The target is the Thoeris protein ThsB TIR-like domain-containing protein from Eudoraea sp.

Target sequence: MNLFVCFRSVDEYEGMQVINRLKASCNSSLVILEEAGQNLEWKKSVFDKISSAHFVVFLLGETTFKSEHIRWEYNKAVALNKTIIGIKLSGVSEASLLSLKEYSVFDNVDESLEHILTVVKPYAKIAI

Starting minibinder: MPLSPKEIREFFEELARAYKKGEMSPEEIIDLIRRQGLDPQEEVYLFGSVNPEVRPLAEELVKSGLLKKLDL

A model of the two together, with the target as the first chain:
Amino acid sequence: MNLFVCFRSVDEYEGMQVINRLKASCNSSLVILEEAGQNLEWKKSVFDKISSAHFVVFLLGETTFKSEHIRWEYNKAVALNKTIIGIKLSGVSEASLLSLKEYSVFDNVDESLEHILTVVKPYAKIAI
Amino acid sequence: MPLSPKEIREFFEELARAYKKGEMSPEEIIDLIRRQGLDPQEEVYLFGSVNPEVRPLAEELVKSGLLKKLDL
Repeated sequence: MNLFVCFRSVDEYEGMQVINRLKASCNSSLVILEEAGQNLEWKKSVFDKISSAHFVVFLLGETTFKSEHIRWEYNKAVALNKTIIGIKLSGVSEASLLSLKEYSVFDNVDESLEHILTVVKPYAKIAI
Repeated sequence: MPLSPKEIREFFEELARAYKKGEMSPEEIIDLIRRQGLDPQEEVYLFGSVNPEVRPLAEELVKSGLLKKLDL
């Protein structure tokens, strides 16, 4: 199972704690996006990772969707019809919540894991 | 109104179908993409790389010289 995790670098401290918990529980590939160049090579690399992800996870802080990079990732995840979820960070703003209002947003990483593992179970019984 | 992210995939698939049917030229397709406020080089390249329906359009636009071939 592949997770693509999006967060702003200003949220890195709390974001890394969430990412480590996700890694420990999901046996998943995580892609952390730092502020990167606008070149097409970088965008292609990120786009491919979003395209292969089973879940695209947004860590919602105070200013998450003020980032052009986060908005670009969100728009591509929507265009690729990916499963999108949010996880609240301690400083989450109403603006960040509104940006993801159409999707499931969890109060903490453990609630998100309960959801992720529930969604995967129906598909996993075909493989095993 | 500009296309929403949800509409972008279907938009490119429709353009690919119109090209395949001979209903639109490569130049008309590029113009339509630009009128949506989109960069044809970025959008067609990215979606053509993962969407088999869009890929033939992406290849034709490169062959016709309207898009640059990118070796990434």

All structures and outcomes here come from computation, and none from measurement at the bench.

## Round 1: Four scattered sites

Changing the binder's proline 5 to glutamate, glutamate 10 to arginine, glutamate 43 to aspartate and valine 54 to serine decreases predicted affinity. Originally, Pro5 in helix 1 rests against target Asn75 and Val78, and Glu43 in helix 3 forms a salt bridge with target Lys76; the other two make no lasting contact. The variant cannot be placed reliably, so the starting sequence remains the working design.

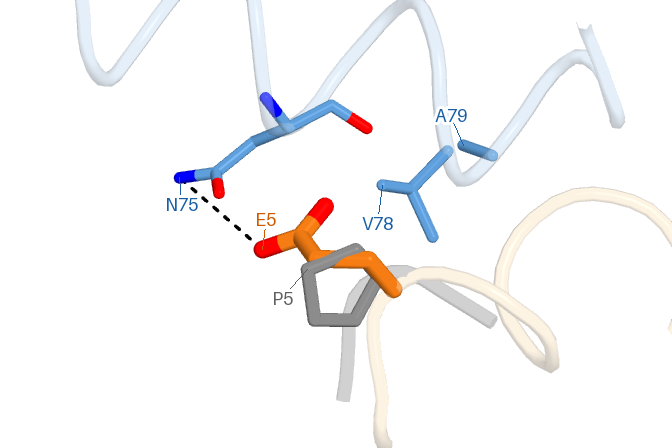
Proline 5 to glutamate, with the old side chain gray, the new one orange, and target Asn75, Val78 and Ala79 blue. Each close-up shows one of several predicted models, with close polar atoms joined by dashes; the description keeps to bonds found in a majority of the models.

## Round 2: Position 43 alone

By itself, glutamate 43 to aspartate decreases predicted affinity sharply, leaving the binding mode uncertain. Aspartate keeps the charge but is one methylene shorter, so it may struggle to reach target Lys76. The contacts do not explain why round 1 suffers less.

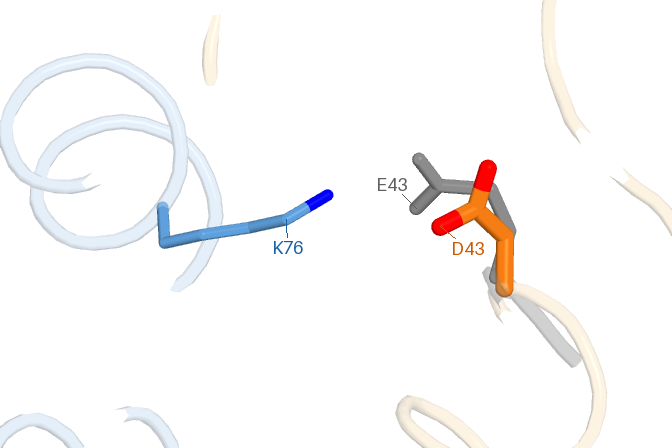
Glutamate 43 to aspartate, overlaid on the earlier pose beside target Lys76.

## Round 3: Two leucines

With glutamate 43 to leucine and serine 49 to leucine, predicted affinity decreases steeply, and no dependable complex emerges. Leucine cannot form the salt bridge to target Lys76, and at position 49 it adds bulk where serine lies against target Lys44. Either could be responsible.

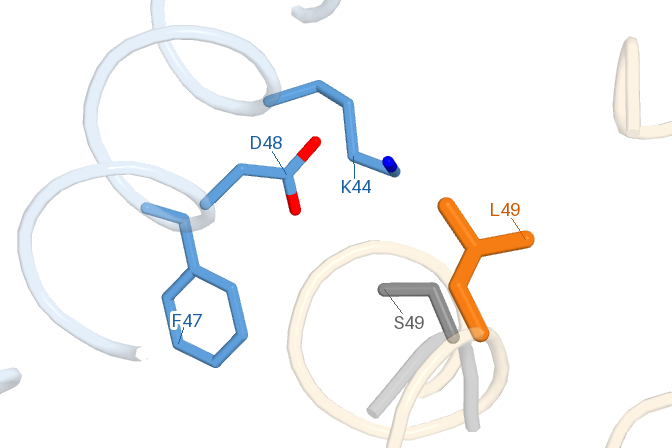
Serine 49 to leucine, superposed on the earlier pose near target Lys44, Phe47 and Asp48.

## Round 4: Redistributing polarity

Arginine 9 to tyrosine, glutamine 41 to leucine, phenylalanine 47 to glutamine and leucine 70 to aspartate together greatly decrease predicted affinity. Binder Arg9 and Gln41 only graze the target, whereas binder Phe47 meets target Phe47 and Ala79, and binder Leu70 covers target Leu40. Making those hydrophobic contacts polar is the likelier cause, though the variant's placement is unclear.

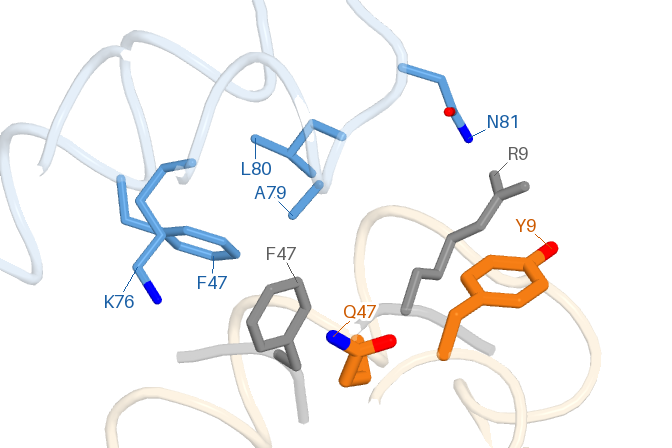
Phenylalanine 47 to glutamine and arginine 9 to tyrosine, with target Phe47, Ala79 and Asn81.

## Round 5: The C-terminus

Leucine 72 to phenylalanine leaves predicted affinity essentially unchanged. The leucine lies against target Glu41 and Lys44, while the ring finds no stable partner, and binder Leu46 also loses touch with target Leu40. These contacts seem dispensable here, but nothing is gained and the working design keeps leucine.

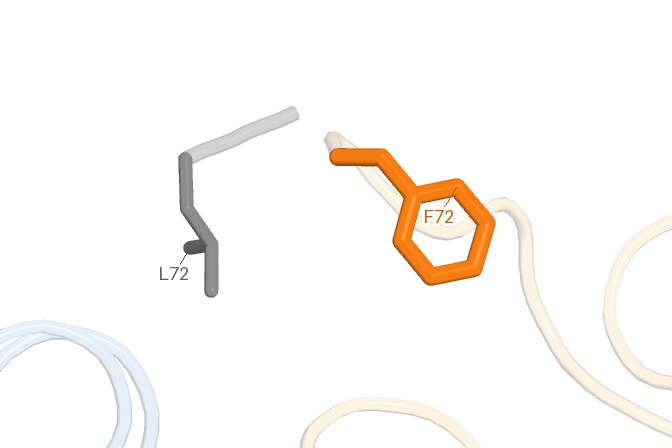
Leucine 72 to phenylalanine, with the old binder overlaid on the new pose and no target residue near enough to draw.

## Round 6: Charges and an isoleucine

Arginine 9 to lysine, glutamine 41 to glutamate, leucine 46 to lysine and valine 50 to isoleucine bring a large decrease in predicted affinity. Binder Leu46 nestles among target Leu40, Lys44, Phe47 and Trp72, and binder Val50 touches that same phenylalanine. Burying a charge at 46 is probably costly, although there is no trustworthy structure to confirm it.

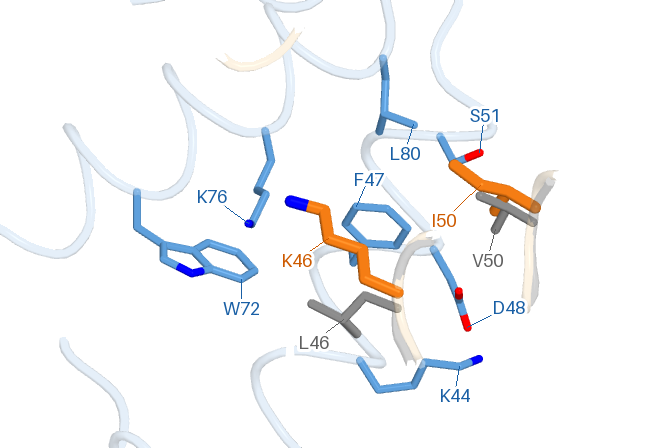
Leucine 46 to lysine and valine 50 to isoleucine, laid over the earlier pose by target Lys44, Phe47 and Trp72.

## Round 7: Along helix 3

Mutating glutamate 43 to glutamine, tyrosine 45 to valine, leucine 46 to asparagine and phenylalanine 47 to isoleucine strongly decreases predicted affinity. This removes the charge facing target Lys76, the ring against target Leu40 and Lys44, and much of the hydrophobic surface meeting target Phe47. Docking becomes uncertain, and the individual effects cannot be separated.

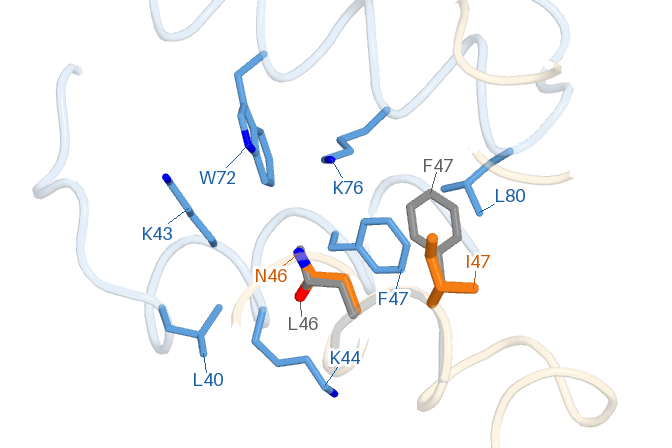
Leucine 46 to asparagine and phenylalanine 47 to isoleucine, overlaid on the earlier pose near target Leu40, Phe47 and Trp72.

## Round 8: Helices 1 and 3

After proline 5 to lysine, lysine 6 to isoleucine, leucine 46 to aspartate and serine 49 to glycine, predicted affinity decreases markedly, with no clear binding mode. Isoleucine cannot replace the salt bridge from binder Lys6 to target Glu102. Aspartate would bring charge into the hydrophobic site around position 46, and glycine may loosen helix 3.

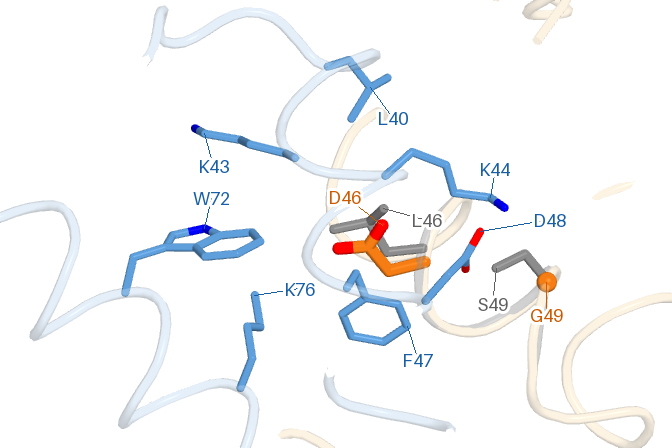
Leucine 46 to aspartate and serine 49 to glycine, superposed on the earlier pose beside target Lys44, Phe47 and Trp72.

## Round 9: Moving a ring

Pairing leucine 46 to phenylalanine with phenylalanine 47 to valine decreases predicted affinity sharply. Both original residues touch target Phe47, and both replacements are hydrophobic, yet the complex becomes poorly defined. Shape therefore seems to matter as well as greasiness.

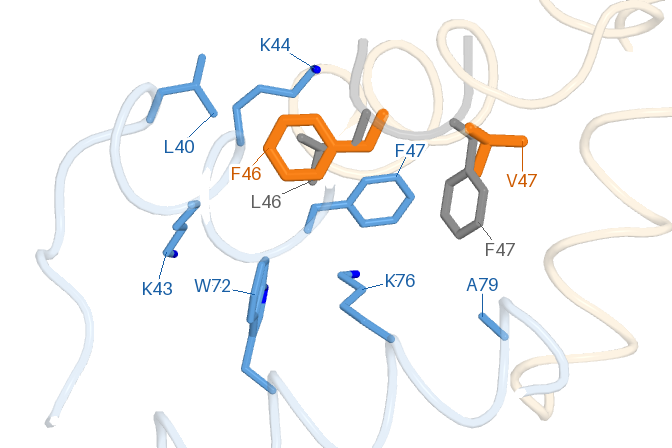
Leucine 46 to phenylalanine and phenylalanine 47 to valine, with target Phe47, Trp72 and Ala79.

## Round 10: Branched side chains

Isoleucine 8 to valine with leucine 46 to isoleucine causes a large decrease in predicted affinity and leaves the placement unresolved. Binder Ile8 only brushes target Ala79, so suspicion falls on position 46. Isoleucine branches nearer the backbone and may fit less well against target Phe47 and Trp72.

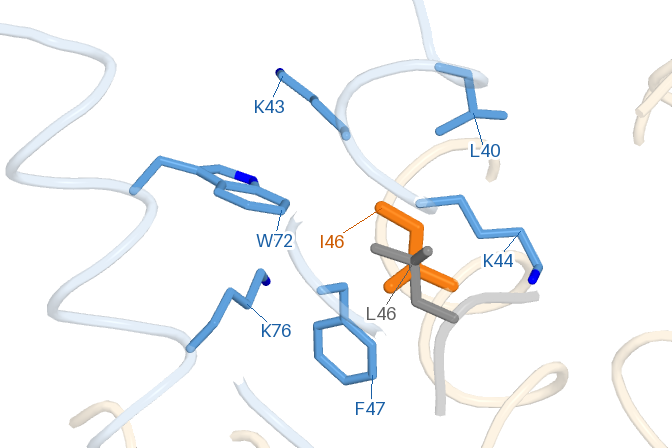
Leucine 46 to isoleucine among target Leu40, Lys44, Phe47 and Trp72.

## Round 11: Both ends

When proline 5 goes to arginine and leucine 72 to glutamine, predicted affinity decreases greatly, and the binder has no assured position. Both mutations replace nonpolar contacts, with target Asn75 and Val78 and with target Glu41 and Lys44, respectively. Round 5 tolerates losing the latter pair, which tentatively implicates the proline.

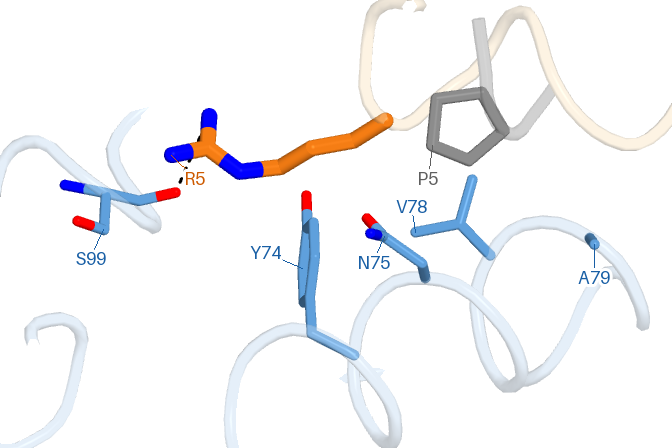
Proline 5 to arginine near target Tyr74, Asn75 and Val78.

## Round 12: Positions 46 and 70

Leucine 46 to phenylalanine plus leucine 70 to alanine decreases predicted affinity. The ring keeps leucine's partners and adds target Lys43, while Ala70 still touches target Leu40. Binder Gln41 gains contact with that leucine as Glu42 loses it, and binder Lys6 loses its salt bridge to target Glu102. A ring can thus be accommodated at 46, perhaps at its neighbours' expense, though the alanine may share the blame.

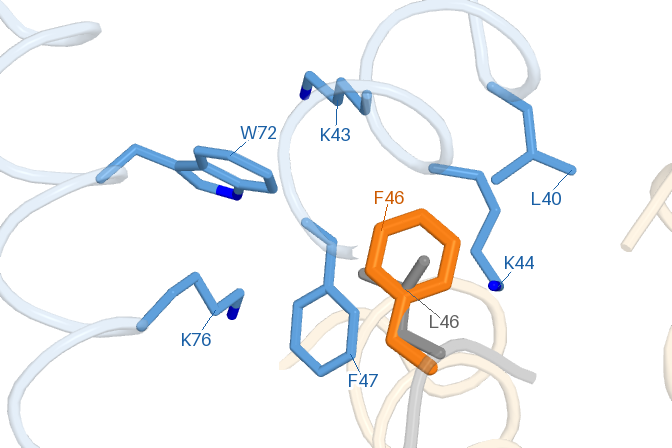
Leucine 46 to phenylalanine beside target Lys43, Phe47 and Trp72.

## Round 13: Positions 25 and 45

With serine 25 to threonine and tyrosine 45 to phenylalanine, predicted affinity increases, and both enter the working design. Loop position 25 has no persistent target contact before or after. Binder Phe45 lies against target Leu40 and Lys44 as tyrosine does, and dropping the hydroxyl may suit their aliphatic carbons, but neither mutation is tested alone.

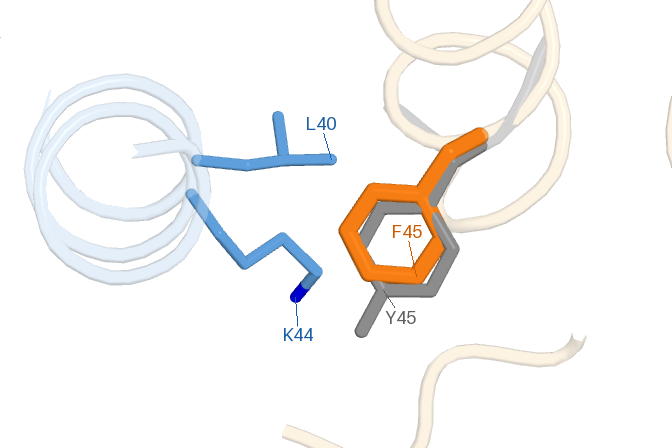
Tyrosine 45 to phenylalanine with target Leu40 and Lys44.

## Round 14: Positions 6, 9, 46 and 72

Lysine 6 to tyrosine, arginine 9 to leucine, leucine 46 to isoleucine and leucine 72 to methionine decrease predicted affinity steeply and are discarded. The charge pairing with target Glu102 is removed, and isoleucine again replaces the leucine facing target Phe47 and Trp72. As in round 10, no convincing arrangement emerges, adding to the suspicion about branching at 46.

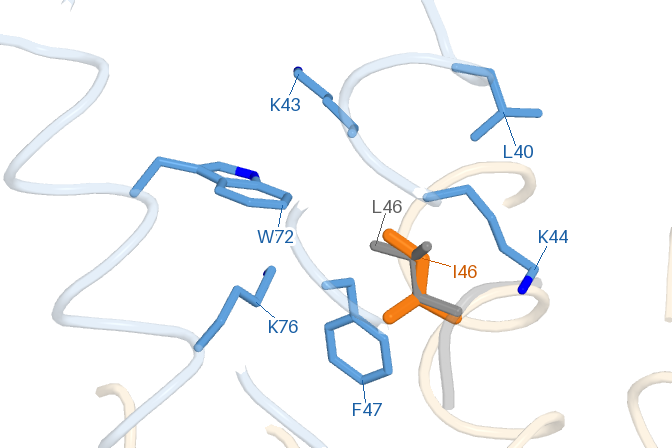
Leucine 46 to isoleucine near target Lys44, Phe47 and Trp72.

## Round 15: Swapping neighbours

Switching leucine 46 to phenylalanine and phenylalanine 47 to leucine strongly decreases predicted affinity. Composition is unchanged, yet docking becomes unreliable. The target appears to prefer leucine by its Trp72 and the ring by its Ala79, the order the working design retains.

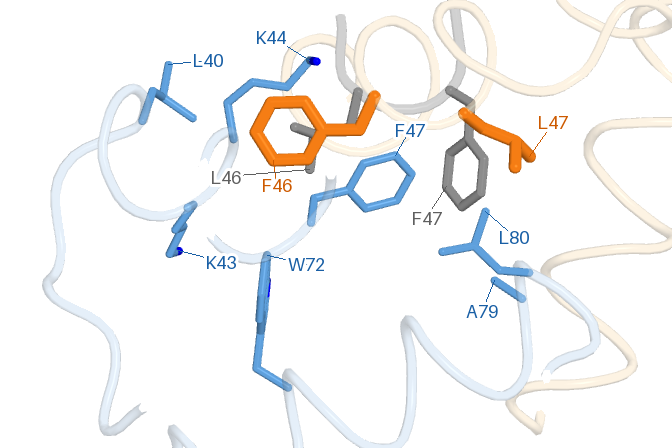
Leucine 46 to phenylalanine and phenylalanine 47 to leucine, with target Phe47, Trp72 and Ala79.

## Round 16: Four nonpolar exchanges

Methionine 24 to valine, valine 50 to isoleucine, proline 56 to alanine and leucine 72 to phenylalanine increase predicted affinity, and all are carried forward. Positions 24 and 56 make no sustained target contact. Binder Ile50 keeps valine's contact with target Phe47 and offers an extra carbon. At 72, where leucine now meets target Leu40 and Glu41, the ring holds both and adds Lys44, unlike in round 5. Fuller packing may explain the gain, even though binder Ile8 loses contact with target Ala79, but no single mutation can be credited.

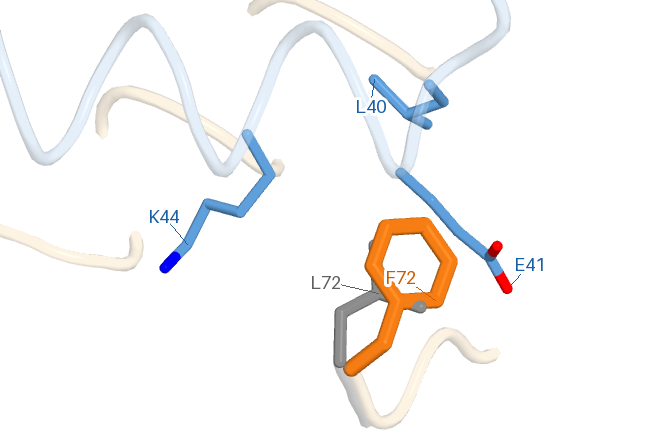
Leucine 72 to phenylalanine with target Leu40, Glu41 and Lys44.

## Round 17: Position 9 alone

Arginine 9 to proline increases predicted affinity and joins the working design. Arginine only skims target Ala79 and Leu80, whereas proline sits against Ala79. Its compact nonpolar ring plausibly suits this patch, and proline is often tolerated near the start of a helix.

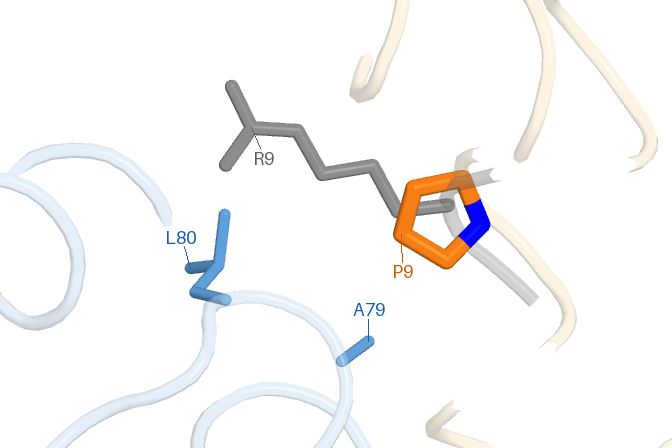
Arginine 9 to proline beside target Ala79 and Leu80.

## Round 18: Acids and hydrophobes

Changing glutamate 42 to glutamine, glutamate 43 to glutamine, phenylalanine 47 to leucine and leucine 70 to methionine greatly decreases predicted affinity, so none is kept. Binder Glu42 touches target Leu40, forms a salt bridge with Lys43 and hydrogen-bonds to Trp72. Amides cannot sustain that bridge or the one to target Lys76, and the ring against target Phe47 goes too. Any of these losses could explain the ill-defined complex.

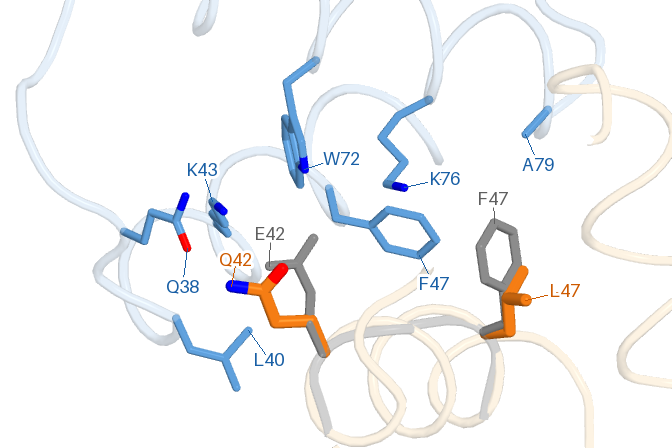
Glutamate 42 to glutamine and phenylalanine 47 to leucine, overlaid on the earlier pose near target Lys43, Phe47 and Trp72.

## Round 19: Across the interface

Lysine 6 to serine, leucine 46 to phenylalanine, isoleucine 50 to leucine and phenylalanine 72 to asparagine produce a large decrease in predicted affinity and are dropped. They alter residues touching target Val78, Phe47, Trp72 and Leu40 all at once. With the variant's position in doubt, the contacts single out no cause.

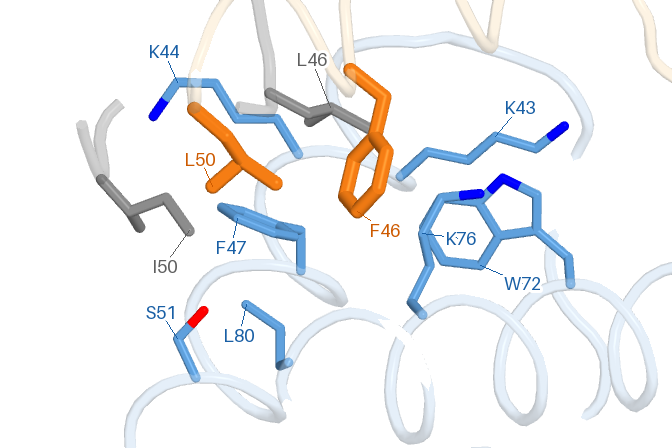
Leucine 46 to phenylalanine and isoleucine 50 to leucine, with target Phe47, Ser51 and Trp72.

## The resulting design

The best design combines the mutations of rounds 13, 16 and 17, and its predicted affinity is far above that of the start, with a confidently modelled interface.

Final sequence: MPLSPKEIPEFFEELARAYKKGEVTPEEIIDLIRRQGLDPQEEVFLFGSINPEVRALAEELVKSGLLKKLDF

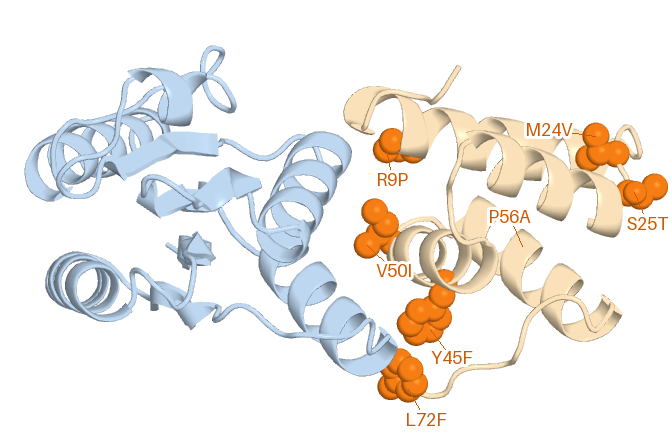
The whole final complex, with the target pale blue, the binder pale orange and side chains that differ from the start as orange spheres.

The predictions favor a binder whose helix 3 presents closely fitted hydrophobic side chains: Leu46 against target Lys44, Phe47 and Trp72, and Phe47 against target Phe47 and Ala79, flanked by binder Phe45 and Ile50. Beside them, glutamates at 42 and 43 pair with target Lys43 and Lys76. At one edge, binder Pro5, Lys6 and Pro9 cover target Asn75, Val78 and Ala79; at the other, nonpolar Leu70 and Phe72 cover target Leu40.

Single mutations directly support glutamate over aspartate at 43 and proline over arginine at 9. Less directly, the combined mutations argue against neutralizing the two acids, putting polar or beta-branched residues at 46 or 47, or exchanging that pair's leucine and ring.